Reading a minibinder interface on PhnB, mutant by mutant

The target is a PhnB protein from Polyangia, possibly just one domain of it: MRFMMMMMSTEPSESDLPPDPKLGAAIGKFTVEMMKAGVVLMTGGLGPSSMATRIHLEGGVTSAVDGPFPESKELASGFAIIQVKSKEEALEYGRRFMAVHKEALGPSYQGVLEIRPLVGPEDLHR

The starting design is a 66-residue helical minibinder: MRRLSDDEYIEEYAEAIREIYEEDHGKPVSDDSFELIKRILRKYRSGREDYQYYDVYLVIEQELER

In silico complex, binder last:
Amino acid sequence: MRFMMMMMSTEPSESDLPPDPKLGAAIGKFTVEMMKAGVVLMTGGLGPSSMATRIHLEGGVTSAVDGPFPESKELASGFAIIQVKSKEEALEYGRRFMAVHKEALGPSYQGVLEIRPLVGPEDLHR
Amino acid sequence: MRRLSDDEYIEEYAEAIREIYEEDHGKPVSDDSFELIKRILRKYRSGREDYQYYDVYLVIEQELER
């Protein structure tokens, strides 16, 4: 079973500051453990919304809007595509990932990891 | 409190990586290896693209295991 895991930014405005070094190192180690377990298909960080462009289609007309998007409160900051045996296994990896954030940043940290199943030709095989 | 300079940020990041690596692998990171970690981090750091830090740990781990 394949899942998209998306780390959502909850900051009112995305910071231009680099990530906390302790968090960065701990996430790196956890990601490597997942890769060695053979569950990671793809993973990456996403640039802040100041680097993003949105293409709108409204009334048959497209328009491009460059960031930042300070009014958006749930912007993705990173992702992983994983292949696991069950949804329960995906959720367990998600809990461990969020525990890494709690350990590195402290118990007052708040964040959202969204886990959704991938739906594609491979997932529709019978 | 205050923004870290690029050199201060790299130093803190390399220290965090060294600590985790030594704990995970049970062996010390030499001073030469620590300088290698910092060089790798500098190469990966370019403005705002530094959020791929998990990829850089993989590269660092592989280089230290050589």

The binder's first and third helices lie against a target helix running from Pro21 to Lys36. From helix 1, binder Tyr9, Glu12, Tyr13, Ala16, Ile17, Ile20 and Asp24 cover the target from the Pro18-Pro19 loop to Lys29. From helix 3, binder Tyr53, Tyr54, Tyr57, Leu58 and Glu61 follow it as far as Lys36, with Tyr54 also reaching a nearby target strand.

All the complexes here are models, and every binding outcome is a prediction drawn from them, not a measurement. Replacements are always in the binder, and each mutant is built on and compared with the working design, meaning the best one up to that point.

1. Ile20Met changes a helix 1 residue that rests against target Ala25, Ala26 and Lys29. In the models, this hurts binding. Methionine reaches the same residues, but binder Ala16 loses touch with target Lys22. The longer, more flexible chain may seat the helix less snugly than branched isoleucine does. Ile20 stays.

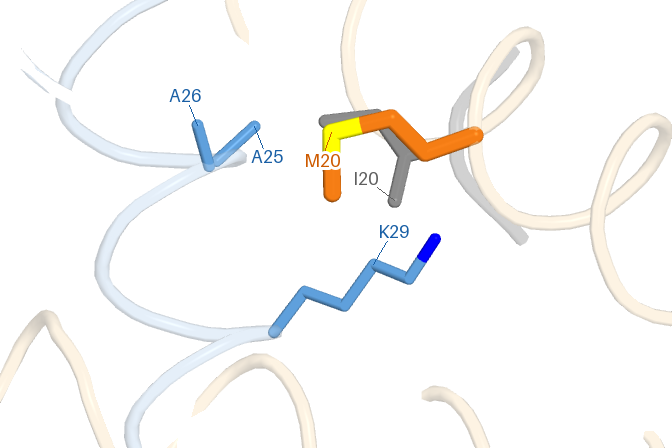
Ile20Met beside target Ala25, Ala26 and Lys29, with the old side chain gray, the new one orange and target residues blue. Throughout, dashed lines are the polar contacts of just the one model drawn; a bond that most other predictions lack is treated as absent in the text.

2. In Met1Lys + Arg45Ile, the N-terminal methionine has no lasting partner on the target, while the helix 2 arginine touches target Pro18. Predicted recognition of the target improves over the starting design. Lys1 now leans on target Leu17, and Ile45 makes no consistent contact. A positive charge near target Asp16 and Asp20 could help, though neither replacement is tested alone. This becomes the working design.

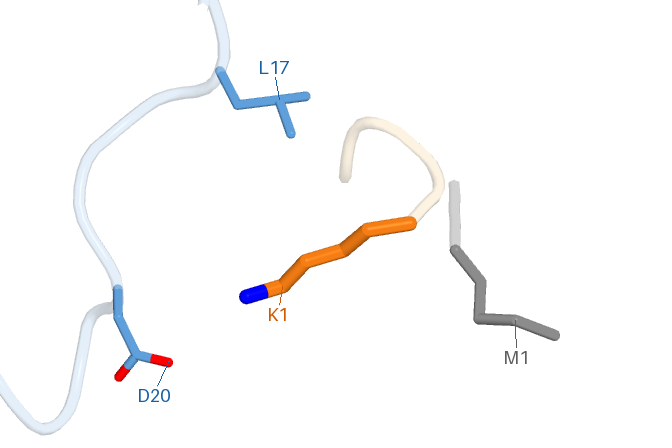
Met1Lys near target Leu17 and Asp20, with the old binder superimposed on the new pose.

3. Lys1Arg + Tyr13Lys alters the lysine on target Leu17 and a helix 1 ring covering target Pro21, Gly24 and Ala25. If both were made, binding would probably be about the same. Arg1 keeps Leu17, and Lys13 keeps Pro21 and Ala25 but lets go of Gly24. Lysine's long hydrocarbon stem may stand in for much of the ring. The pair is not adopted.

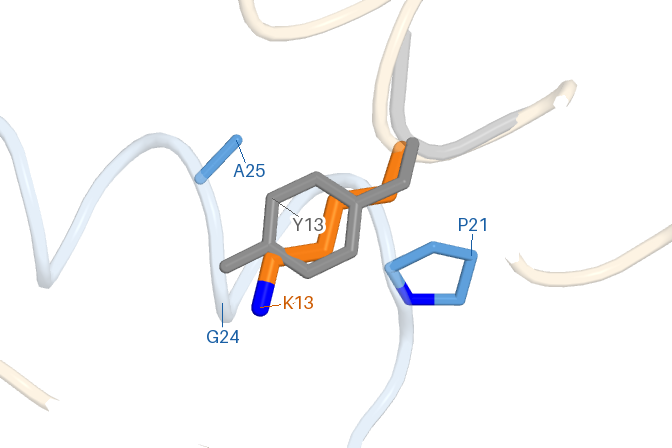
Tyr13Lys with target Pro21, Gly24 and Ala25.

4. Tyr13His + Glu61Asp changes that same ring and the helix 3 glutamate that forms a salt bridge with target Lys36. This binder is predicted to bind less strongly. His13 keeps the tyrosine's partners and hydrogen-bonds to the target Ala25 backbone, while Asp61 holds the bridge and touches target Val32. However, binder Tyr57 gives up target Lys29 and Val32 for a hydrogen bond to the Gly24 backbone, and binder Leu58 also leaves Val32. Lost packing along helix 3 may outweigh the new bonds, so the working design stands.

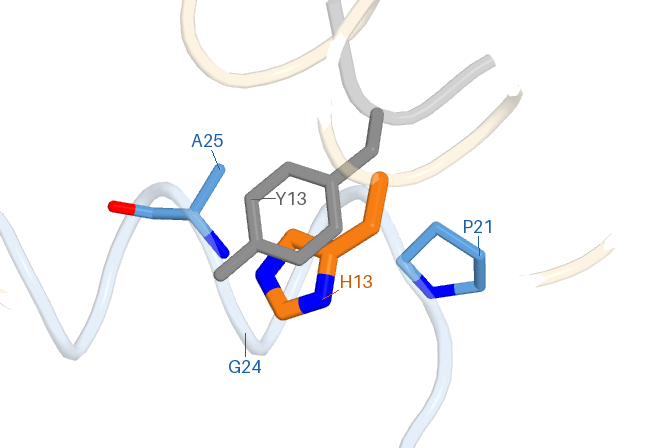
Tyr13His next to target Pro21, Gly24 and Ala25.

5. Asp24Tyr + Tyr53Gln replaces an aspartate that pairs with target Lys29 but sits near the like-charged Glu33, and a ring touching target Pro19, Gly24 and Ile27. Together they leave predicted affinity roughly as is. Tyr24 lies against Lys29 with no salt bridge, and Gln53 retains only Gly24. Relief from the Glu33 repulsion might offset these losses. Neither replacement is kept.

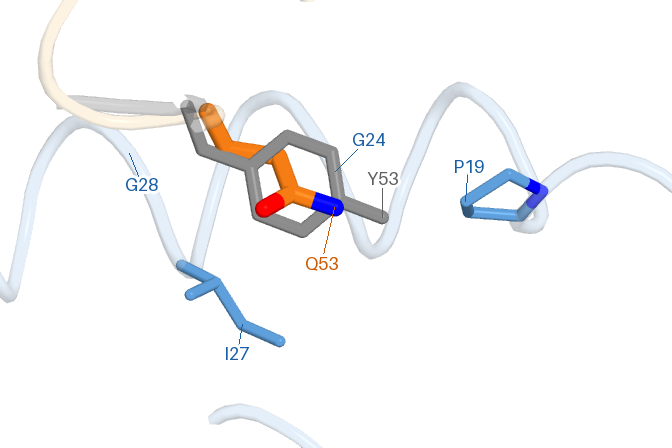
Tyr53Gln among target Pro19, Gly24, Ile27 and Gly28.

6. Asp24Tyr + Glu61Trp replaces the binder's salt-bridge partners for target Lys29 and Lys36. Modeled binding suffers badly, and the mutant is dropped. The binder can no longer be placed reliably, so there are no new contacts to read. Since Tyr24 is tolerated in mutant 5, suspicion falls on the bulky, uncharged Trp61, or on losing both bridges at once.

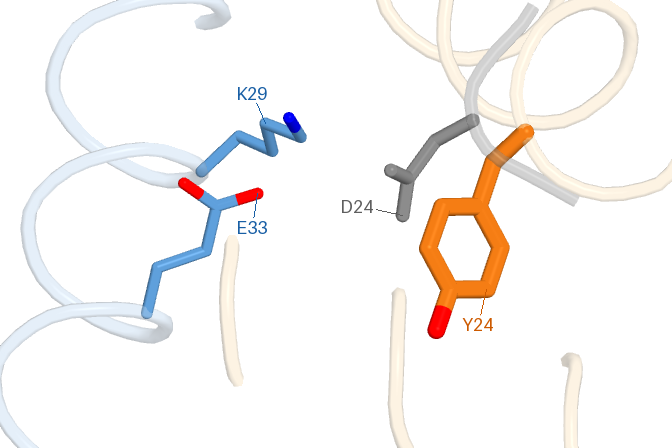
Asp24Tyr near target Lys29 and Glu33, with the mutant overlaid on the earlier design's pose.

7. Tyr9Asn changes a helix 1 residue that lies against target Pro18 and Pro21 and hydrogen-bonds to the backbone of Pro19. In this mutant, predicted recognition is far poorer, and no trustworthy binding position emerges. Aromatic rings stack well on prolines, and asparagine probably lacks both the flat surface and the reach to do this job. Tyr9 stays.

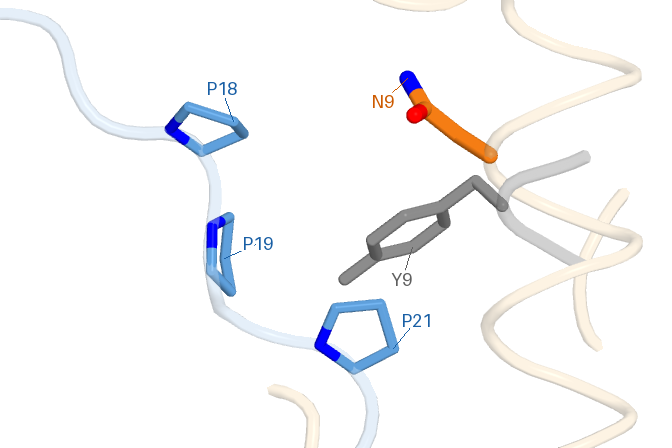
Tyr9Asn with target Pro18, Pro19 and Pro21.

8. Ala16Ile + Tyr54Glu alters the alanine against target Lys22 and a ring that, in the working design, touches target Thr31, Met35 and Thr43. With both made, binding would probably be severely compromised, so neither is kept. The model settles on no dependable arrangement. Isoleucine could crowd a tight spot between helices, and glutamate brings charge to an uncharged patch, but the two effects can't be separated.

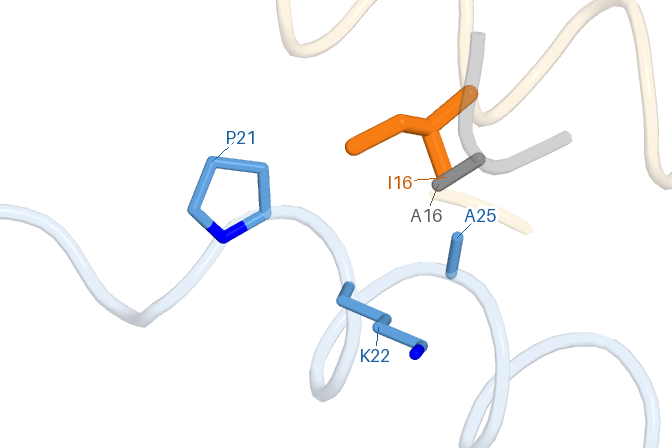
Ala16Ile beside target Pro21, Lys22 and Ala25.

9. Glu12Asp + Glu61Lys swaps the glutamate resting on target Pro21 and the one paired with target Lys36. The resulting binder is expected to bind less strongly and is set aside. Asp12 still touches Pro21, while Lys61 meets target Val32 and brings its positive charge close to Lys36. Turning attraction into repulsion is the likelier cause, although the shorter Asp12 may contribute.

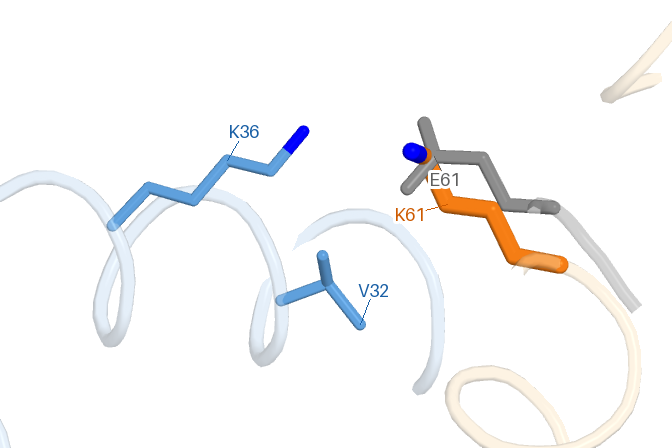
Glu61Lys with target Val32 and Lys36.

10. Ala16Gly, on its own, changes the small side chain that meets target Lys22. It sharply weakens predicted affinity. Gly16 loses Lys22 and only grazes target Ala25. The methyl group probably fills a close-fitting space, and glycine also tends to destabilize helices. Ala16 is retained.

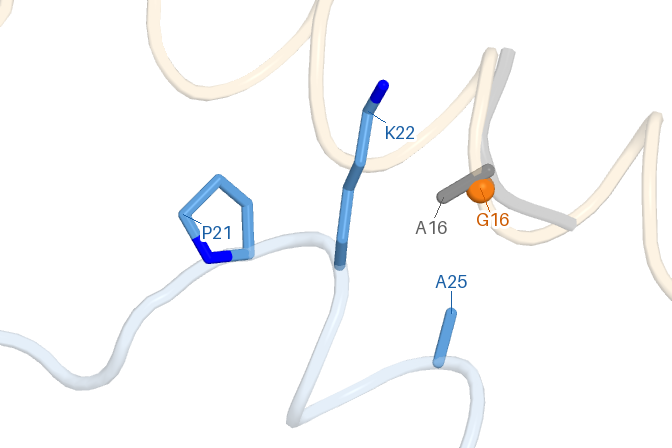
Ala16Gly next to target Pro21, Lys22 and Ala25.

11. Tyr9Gln returns to the ring that sits on target Pro18 and Pro21 and bonds to the Pro19 backbone. In the models, it hurts binding heavily. Gln9 finds no lasting partner, and a new contact between binder Ala16 and target Pro21 does not make up for that. Glutamine is longer than asparagine yet also loses badly, which suggests a hydrogen-bonding tip is little use here without the ring. Tyr9 stays again.

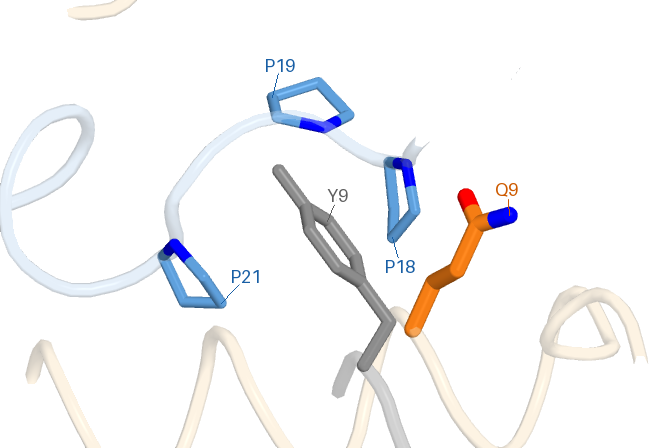
Tyr9Gln beside target Pro18, Pro19 and Pro21.

12. Tyr13Asn + Tyr53His changes the rings flanking target Gly24, the first also touching target Pro21 and Ala25, the second Pro19 and Ile27. Predicted recognition falls far below that of the working design, which is retained. Asn13 keeps only Pro21, and His53 keeps Pro19 and Gly24 but misses Ile27. Each position tolerates a change in an earlier mutant, so shrinking both may uncover too much of the target helix, or these particular residues may fit poorly.

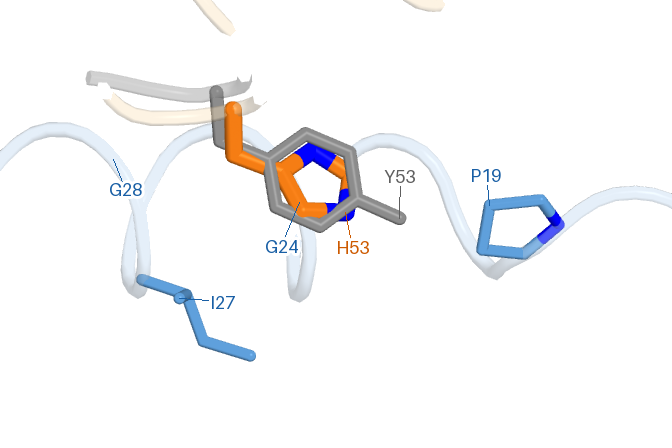
Tyr53His among target Pro19, Gly24, Ile27 and Gly28.

13. Tyr54His changes only the helix 3 ring on target Thr31, Met35 and Thr43. If it were made, binding would probably improve. His54 keeps Thr31 and Met35 and gives up Thr43. A smaller ring may sit more comfortably beside the target helix, though the contacts alone don't explain the gain. His54 joins the working design.

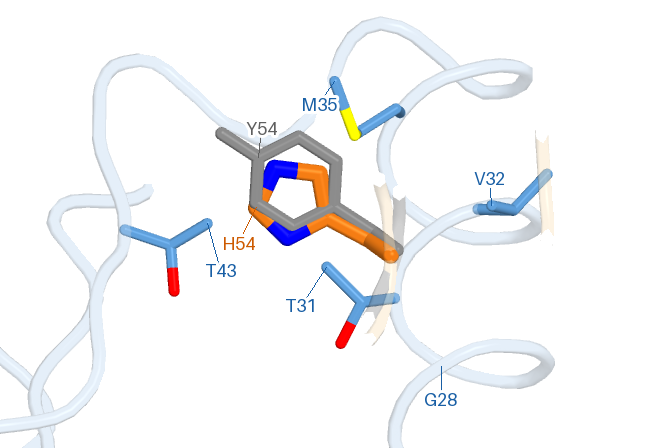
Tyr54His with target Gly28, Thr31, Val32, Met35 and Thr43.

14. Ser33Asp + Gln52Glu alters a helix 2 serine with no regular target contact and a loop glutamine that now touches target Gly44 and hydrogen-bonds to the Gly45 backbone. This binder is predicted to bind about as strongly as before. Asp33 remains out of contact, and Glu52 reproduces the glutamine's interactions, probably because it has nearly the same shape. The pair is not carried forward.

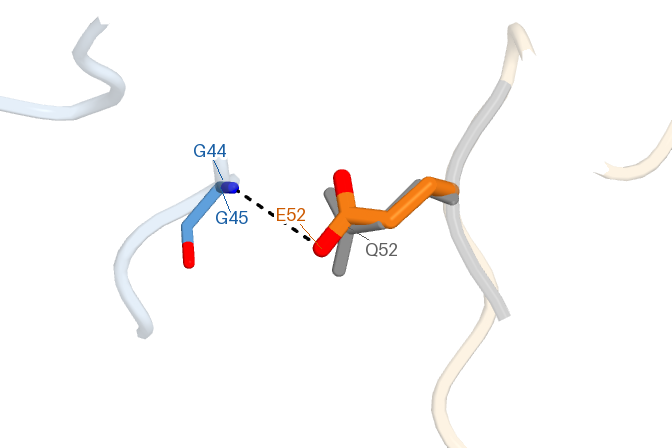
Gln52Glu next to target Gly44 and Gly45.

15. Ile17Val + Tyr53Asp replaces the helix 1 isoleucine on target Ala25 and the ring on target Pro19, Gly24 and Ile27. The pair weakens predicted affinity and is discarded. Val17 just brushes Ala25 and Asp53 keeps only Gly24, although binder Tyr13 gains a hydrogen bond to that glycine's backbone. Gln53 loses the same contacts in mutant 5 without a net cost, so the aspartate's charge or shorter reach, or the trimmed Val17, may matter more.

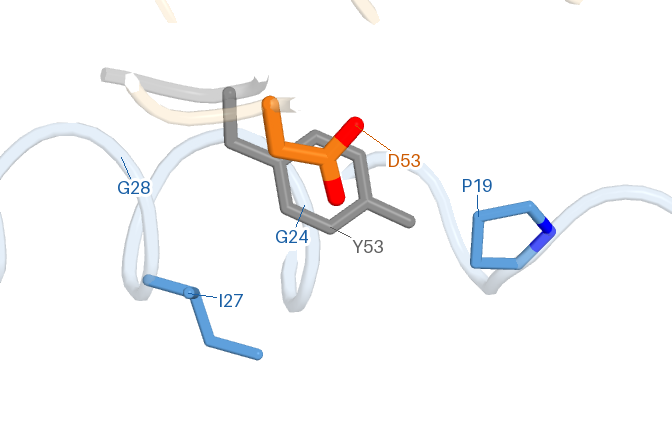
Tyr53Asp with target Pro19, Gly24, Ile27 and Gly28.

16. Lys1Met + Tyr9His changes the lysine, which in the current working design forms a salt bridge with target Asp20, and the tyrosine at the target's Pro18-to-Pro21 stretch. Modeled binding is greatly reduced, with no reliable placement of the binder. The starting design docks with Met1, so His9 is the stronger suspect, perhaps too short to span the prolines and reach the backbone. The lost bridge may add to the damage, and both originals stay.

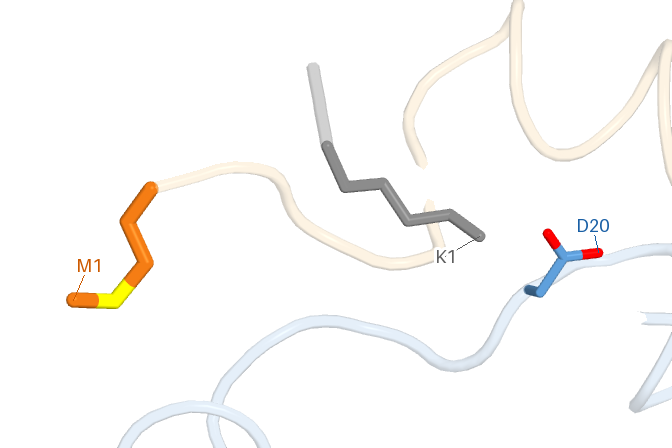
Lys1Met near target Asp20, with the mutant superimposed on the earlier design's pose.

17. His25Ser + Tyr44Ile changes residues in helices 1 and 2, neither in regular contact with the target. Predicted recognition improves over the working design. The new side chains make no lasting target contact either, so the interface offers no explanation. One or both might affect how the binder's own helices fit together. Both go into the working design.

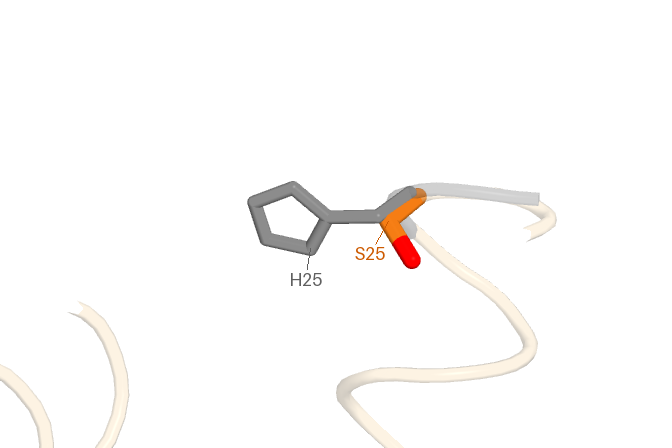
His25Ser, with no target residue near enough to be drawn.

18. Glu61Leu changes just the binder's salt-bridge partner for target Lys36. With it, binding would probably be badly compromised. Leu61 only skims Lys36, and at the other end of the interface binder Arg3 loses a salt bridge to target Asp16. The glutamate's charge seems to help hold the whole binder in register, so it stays.

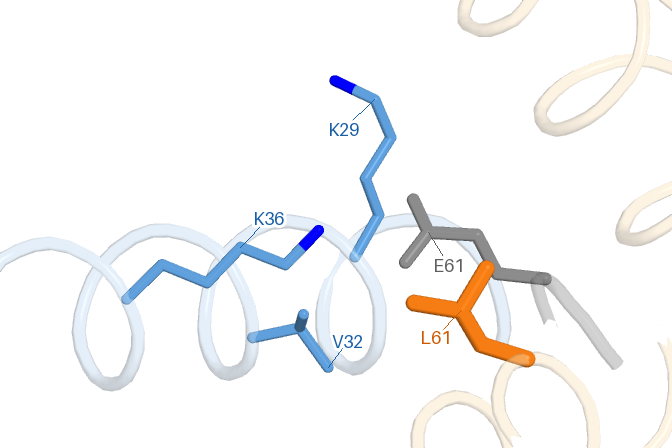
Glu61Leu alone, with target Lys29, Val32 and Lys36.

19. Glu12Arg + Glu61Leu alters the glutamates that meet target Pro21 and Lys36, respectively. This binder is expected to bind less strongly than the working design, and is not kept. Arg12 still rests on Pro21, while Leu61 again hardly reaches Lys36. The drop is milder than with Leu61 alone, hinting that arginine partly compensates, though its contacts don't show how.

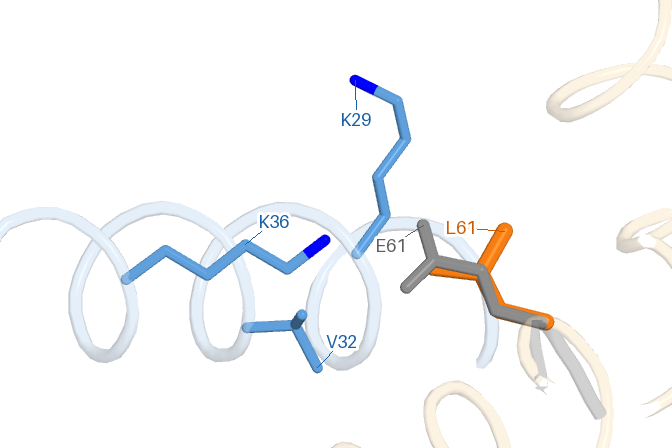
Glu61Leu in the double mutant, beside target Lys29, Val32 and Lys36.

The best design carries Met1Lys + His25Ser + Tyr44Ile + Arg45Ile + Tyr54His. It is predicted to bind far better than the start, and its interface is modeled with confidence: KRRLSDDEYIEEYAEAIREIYEEDSGKPVSDDSFELIKRILRKIISGREDYQYHDVYLVIEQELER

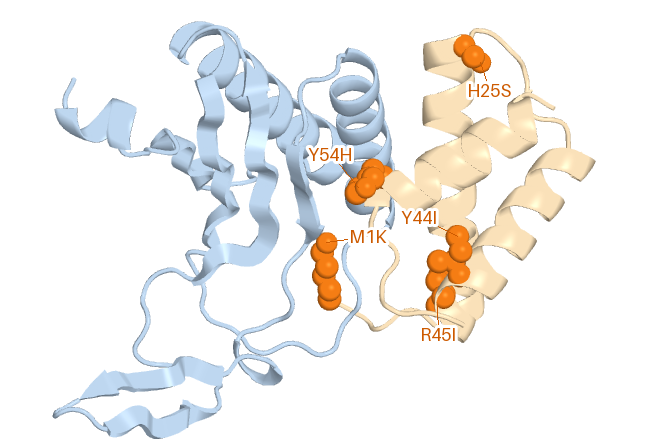
The whole final complex, with the target pale blue, the binder pale orange and the side chains that differ from the start as orange spheres.

For this target, the predictions favor a binder that grips both ends of the Pro21-to-Lys36 helix. At the proline-rich end they want tyrosine at binder position 9, supplying a ring and a hydrogen bond to the target backbone. At the other end they want glutamate at binder position 61, facing target Lys36. Even aspartate there, tested only with His13, comes out behind.

In between, the target's glycines and alanines offer a flat surface that suits close packing. The models favor binder Ala16 and Ile20, with Tyr13 and Tyr53 around target Gly24, and histidine over tyrosine at binder position 54, against target Thr31 and Met35. Binder Tyr57 and Leu58 cover target Val32 but are never replaced, so their value is inferred. Binder Lys1 and Arg3 complement target Asp20 and Asp16 in the final model, while binder position 52 accepts glutamine or glutamate.

The predictions argue against small polar residues at binder position 9, glycine at 16, methionine at 20, a hydrophobic or positive residue at 61, and shrinking 13 and 53 together. They also favor exploring beyond the contact surface, since one gain comes entirely from positions with no lasting hold on the target.